Biochemist: What surface does this antibody Fv cover on its target, 40S ribosomal protein S27A from Pentapetalae? Here are the sequences.

Target: MHKYDEALQEGMCCVVNGIFVKTSSGKTIALEVKCSDTIGNVKAMIQNKEGISPDEQVVIFNKMVPEDIDTLTYFYIKNESTLTLITKSKGDANICPDL

Starting binder: VH: QVQLQQPGTELVKPGASVKLSCKASGYTFTYYSMHWVKQRPGQGLEWIGHIYALIGLTNYNEKFKRMATLTVDKSSSTAYMQLSSLTSEDSAVYYCARPLGGTTGELDYWGQGTSVTVSS VL: EIQMTQTTSSLSASLGDRVTISCRASQDVYNRVNWYQQKPDGTVKLLIYYASNLHSGVPSRFSGSGSGTDYSLTISNLEQEDIATYFCQQYGPTSSTFGGGTKLEIK

Structural biologist: The heavy chain lies across strand residues V58 and I86, nearby K88, and the loop from K63 to E67. The light chain covers M64, E67, I69, D70 and helical Y74 and F75. Binder residues carry H: or L: and are numbered sequentially along each chain; target residues have no prefix. Every structure and outcome here is computed, not measured.

Biochemist: Would you expect L:Y30L with L:P93R to loosen the hold on the target?

Structural biologist: No, the predicted hold tightens greatly. L:L30 still touches Y74. L:R93 keeps proline's contacts with M64, Y74 and F75, and adds hydrogen bonds to Y76 and the Y74 backbone. Those plausibly outweigh the lost salt bridge between L:R32 and E67, though either mutation could contribute. This design becomes the current lead.

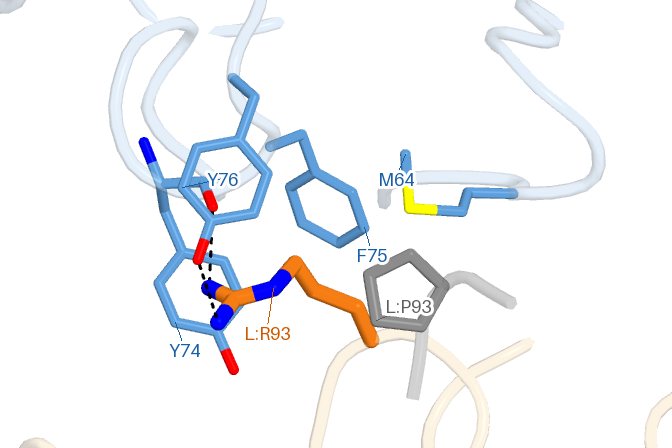
L:P93R beside M64, Y74, F75 and Y76, with the old side chain gray, the new one orange and target residues blue. Dashes in these pictures mark polar contacts in a single prediction; the description keeps to bonds found in a majority of the models.

Biochemist: Which way do H:L54R and H:G101S shift affinity?

Structural biologist: Sharply downward, by prediction, with no reliable pose. H:L54 rests against I86 and G91, while H:G101 has no steady contact. Arginine may suit that nonpolar spot poorly, or serine may restrict the loop.

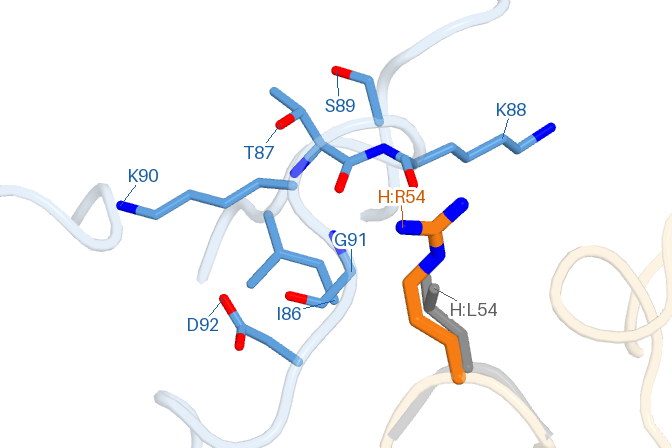
H:L54R, laid onto the earlier pose, near I86, K88 and G91.

Biochemist: Any binding benefit from H:G56W plus L:R93I?

Structural biologist: None; the pair is a large predicted liability. Neither residue at H:56 holds a contact. L:I93 touches M64, Y74 and F75, but its side chain cannot hydrogen-bond, and both of arginine's bonds vanish. The pose shifts, and L:R32 regaining E67 evidently doesn't compensate.

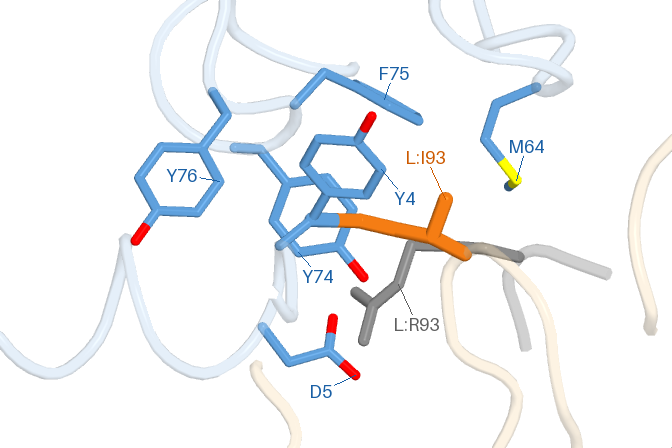
L:R93I with M64, Y74, F75 and Y76.

Biochemist: Does L:R93N undermine what the current lead does well?

Structural biologist: Yes, severely in the model, which finds no trustworthy pose. This single mutation shows that the position matters. Asparagine is polar, but probably too short to lie along the aromatic patch and reach arginine's bonding partners.

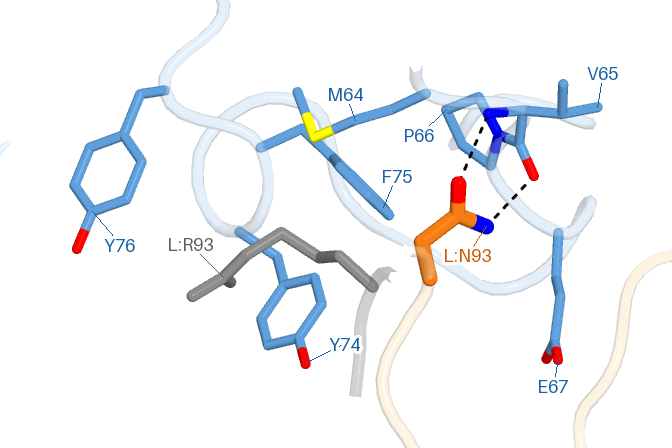
L:R93N near M64, Y74, F75 and Y76.

Biochemist: What does L:N31Y do to affinity?

Structural biologist: Nothing meaningful; predicted affinity holds steady. Asparagine has no stable partner, whereas tyrosine meets Y4 in a shifted pose. The extra contact brings no evident gain, so the current lead stays.

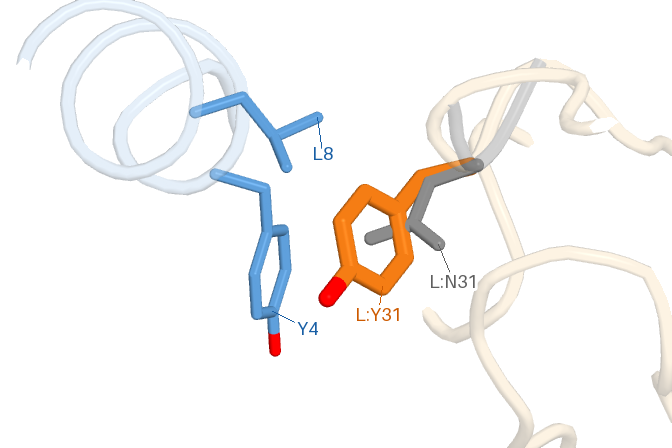
L:N31Y near Y4 and L8, with the old binder laid onto the new pose.

Biochemist: Would H:T58I with H:T104A loosen the hold?

Structural biologist: No, the modelled hold is about the same. H:58 loses a faint touch on K63, and H:Y52 leaves V58. H:A104 still sits against E67 and hydrogen-bonds to it through its own backbone, so threonine's hydroxyl seems dispensable. Neither mutation is kept.

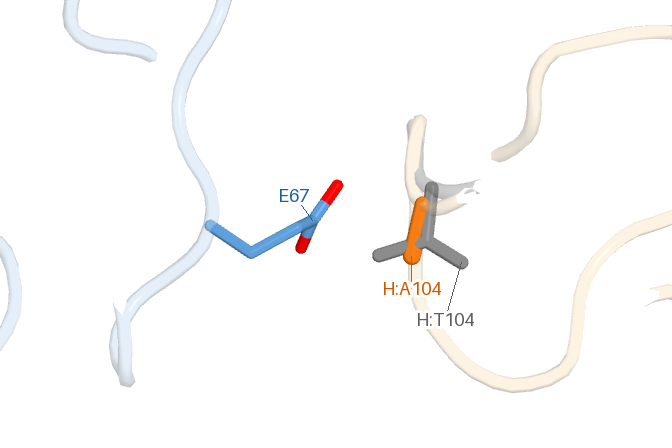
H:T104A beside E67.

Biochemist: Predict the direction for H:Y52F and L:R32I.

Structural biologist: Affinity likely drops steeply, and no dependable pose emerges. H:Y52, which lies against V58, gives up only a hydroxyl. L:R32 forms a salt bridge with D70 and both touches and hydrogen-bonds to Y74. Isoleucine can make neither polar link, so I suspect that mutation more.

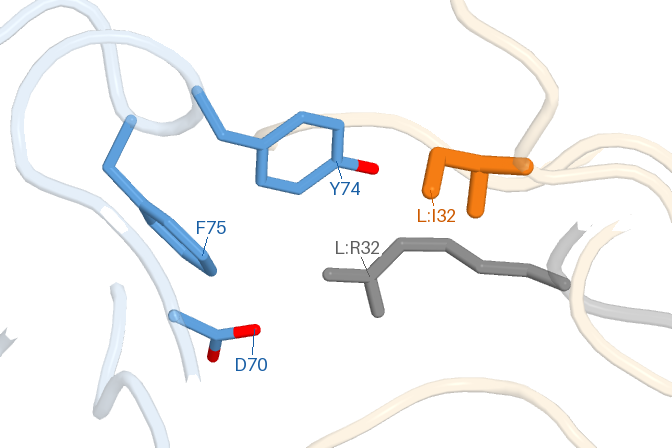
L:R32I near D70, Y74 and F75.

Biochemist: Is there any benefit from H:T104N with L:R93K?

Structural biologist: None; predicted binding is far weaker. H:N104 stays against E67, adding a bond from its backbone. L:K93 keeps the packing and the Y74 backbone bond but loses the hydrogen bond to Y76. The pose moves, and H:L54 leaves I86. Charge alone may not replace arginine's branched set of donors, though two mutations blur the cause.

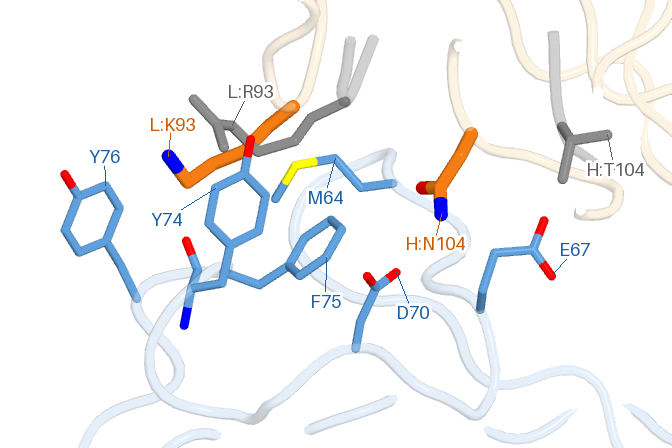
L:R93K and H:T104N with M64, E67, Y74, F75 and Y76.

Biochemist: Does H:T58V undermine the current lead?

Structural biologist: No, it keeps pace in the prediction, without replacing it. Threonine only grazes K63; in a shifted pose, valine's backbone hydrogen-bonds to it. The side chain itself seems to matter little.

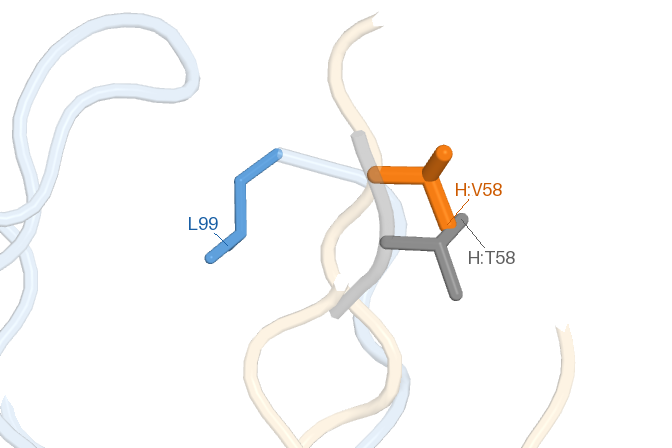
H:T58V with target residue L99.

Biochemist: What do H:L54I and H:T103I do to affinity?

Structural biologist: They lower it, the model says. H:I54 keeps G91 but trades I86 for K88. H:T103 hydrogen-bonds to the V65 backbone and to E67, the latter through both side chain and backbone; isoleucine merely leans on V65. Either loss could explain the decline.

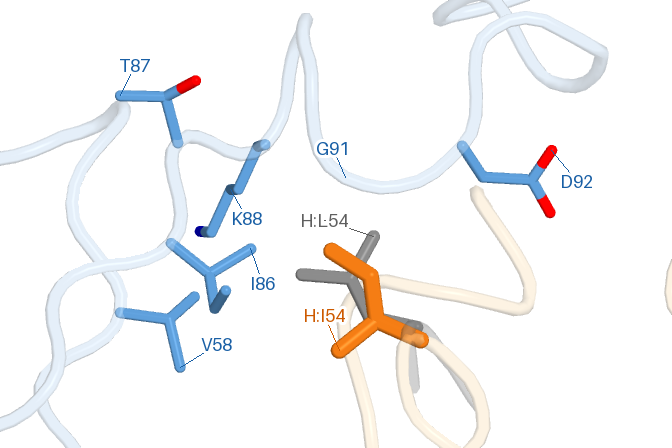
H:L54I near I86, K88 and G91.

Biochemist: Would you expect H:Y31D to loosen the hold?

Structural biologist: No, the computed hold is essentially unchanged. Tyrosine's packing against K88 becomes a salt bridge, while the pose shifts and H:L54 loses I86. Gain and loss may cancel, and the current lead stands.

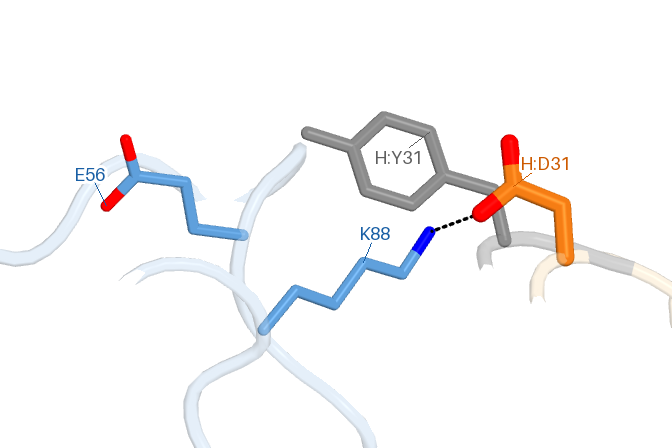
H:Y31D near E56 and K88.

Biochemist: Which way does affinity move with H:I55R and H:T58L?

Structural biologist: Far downward in the prediction, with the pose left uncertain. H:I55 brushes I60, I86 and D92, and H:T58 brushes K63. Since H:58 tolerates other nonpolar residues, the likelier cause is a charge beside the target's two isoleucines.

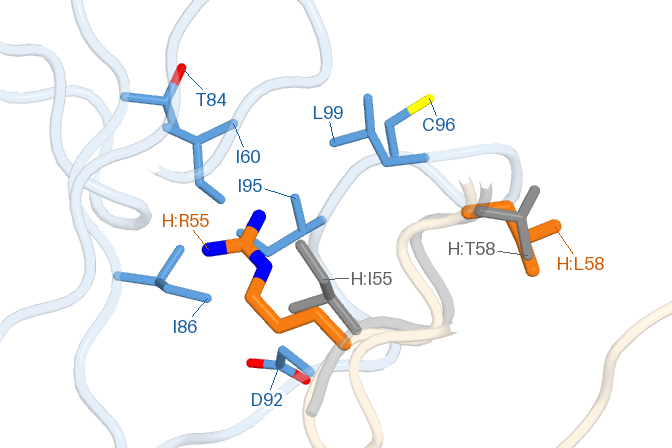
H:I55R and H:T58L, laid onto the earlier pose, near I60, I86, D92 and I95.

Biochemist: Any benefit from H:G56Y plus L:R32L?

Structural biologist: None; they are a major predicted liability, leaving no convincing pose. Leucine cannot reproduce arginine's bonds to D70 and Y74. However, H:G56, despite lacking steady contacts, may need to stay small. Both designs enlarging it fare badly, but each also removes an arginine.

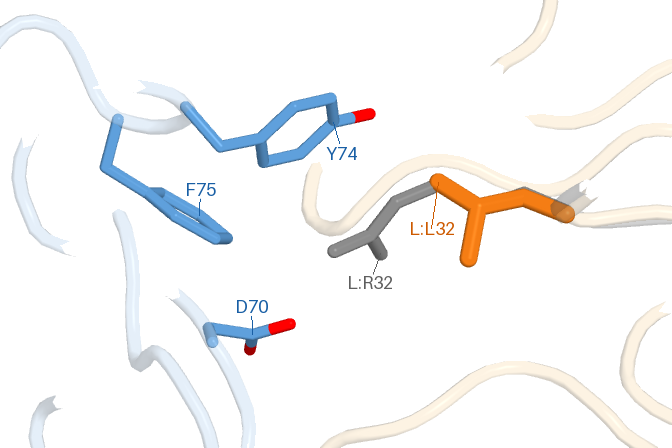
L:R32L, laid onto the earlier pose, near D70, Y74 and F75.

Biochemist: Do H:G105K and H:D108A undermine the current lead?

Structural biologist: No, they build on it, improving predicted binding. Neither original residue has a steady contact; H:K105 just reaches V65 and E67, and H:A108 stays clear. Such light contact explains little, though a more positive loop may suit acidic E67. Both mutations carry forward into the current lead.

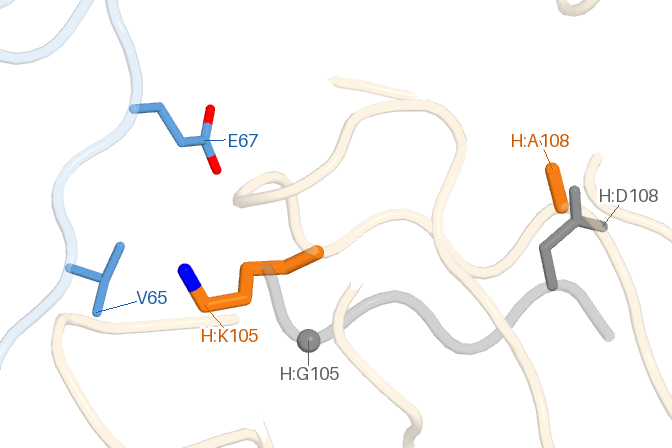
H:G105K and H:D108A with V65 and E67.

Biochemist: What does H:G102S do to affinity?

Structural biologist: It raises predicted affinity. Glycine has no lasting contact, but serine hydrogen-bonds to K88. H:K105 also gains a bond to the V65 backbone, and L:Y91 now touches and hydrogen-bonds to E67. One small polar side chain may settle the surrounding interface. This becomes the current lead.

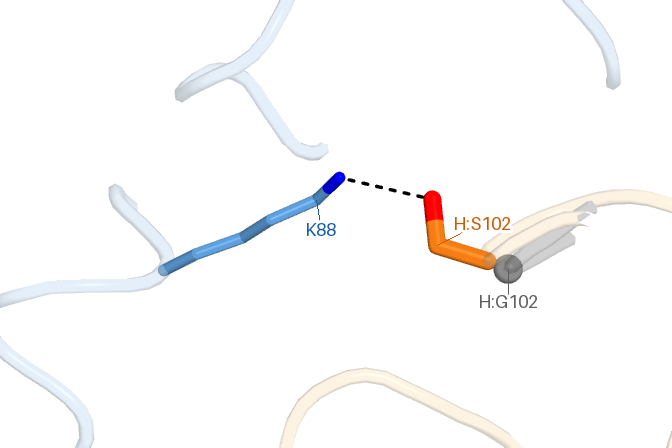
H:G102S beside K88.

Biochemist: Would H:I55L with L:Y91K loosen the hold?

Structural biologist: No, the predicted hold stays much the same. In a shifted pose, H:L55 keeps I60 and I86 and exchanges I95 for C96. L:K91 replaces tyrosine's packing and hydrogen bond at E67 with a salt bridge. These look like even trades, and neither is kept.

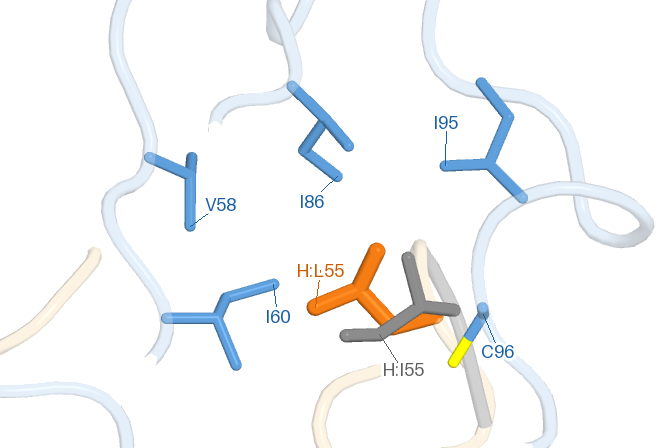
H:I55L among I60, I86, I95 and C96.

Biochemist: Predict the direction for H:L57V and H:K105D.

Structural biologist: Affinity likely falls a long way. H:V57 still touches K63, as leucine does. H:D105 loses lysine's bond to the V65 backbone and puts negative charge near E67, while L:Y91 loses its grip on that glutamate. Repulsion is the plausible cause, though valine's share is unknown.

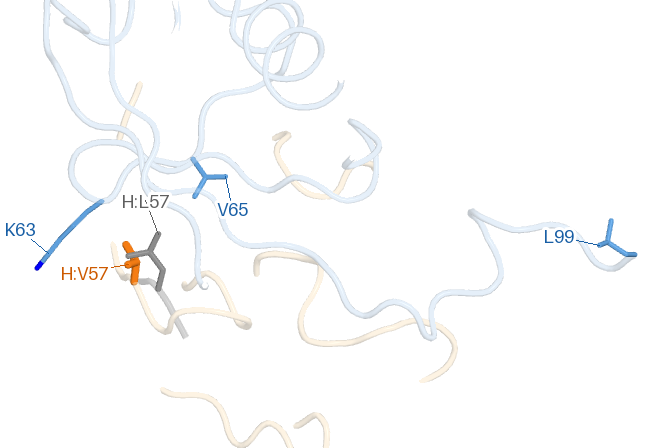
H:L57V near K63, V65 and L99.

Biochemist: Which design is best overall?

Structural biologist: The one combining L:Y30L, L:P93R, H:G105K, H:D108A and H:G102S. Its interface is confidently modelled, and its predicted binding far exceeds the start's.

Final binder: VH: QVQLQQPGTELVKPGASVKLSCKASGYTFTYYSMHWVKQRPGQGLEWIGHIYALIGLTNYNEKFKRMATLTVDKSSSTAYMQLSSLTSEDSAVYYCARPLGSTTKELAYWGQGTSVTVSS VL: EIQMTQTTSSLSASLGDRVTISCRASQDVLNRVNWYQQKPDGTVKLLIYYASNLHSGVPSRFSGSGSGTDYSLTISNLEQEDIATYFCQQYGRTSSTFGGGTKLEIK

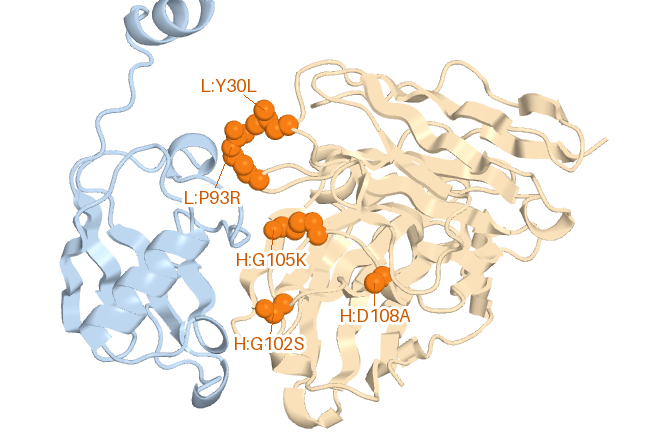
The final complex, target pale blue and binder pale orange, with side chains that differ from the start as orange spheres.

Biochemist: So what does this target want from a binder?

Structural biologist: On the light chain, the predictions favor arginine at L:93, spanning M64 and Y74 to Y76 with packing and hydrogen bonds, and at L:32, pairing with D70. On the heavy chain, they favor aliphatic residues at H:54 and H:55 against the I60, I86 and I95 patch, serine at H:102 for K88, threonine at H:103 beside V65, and lysine at H:105 bonding to V65's backbone. L:91 can meet E67 with tyrosine or lysine, and H:31, H:58 and L:31 show some latitude.

They argue against replacing either arginine, putting charge on the nonpolar patch, or adding an acid near E67, and perhaps against bulk at H:56. Apart from the L:93 evidence, those warnings rest on paired mutations and remain inferences.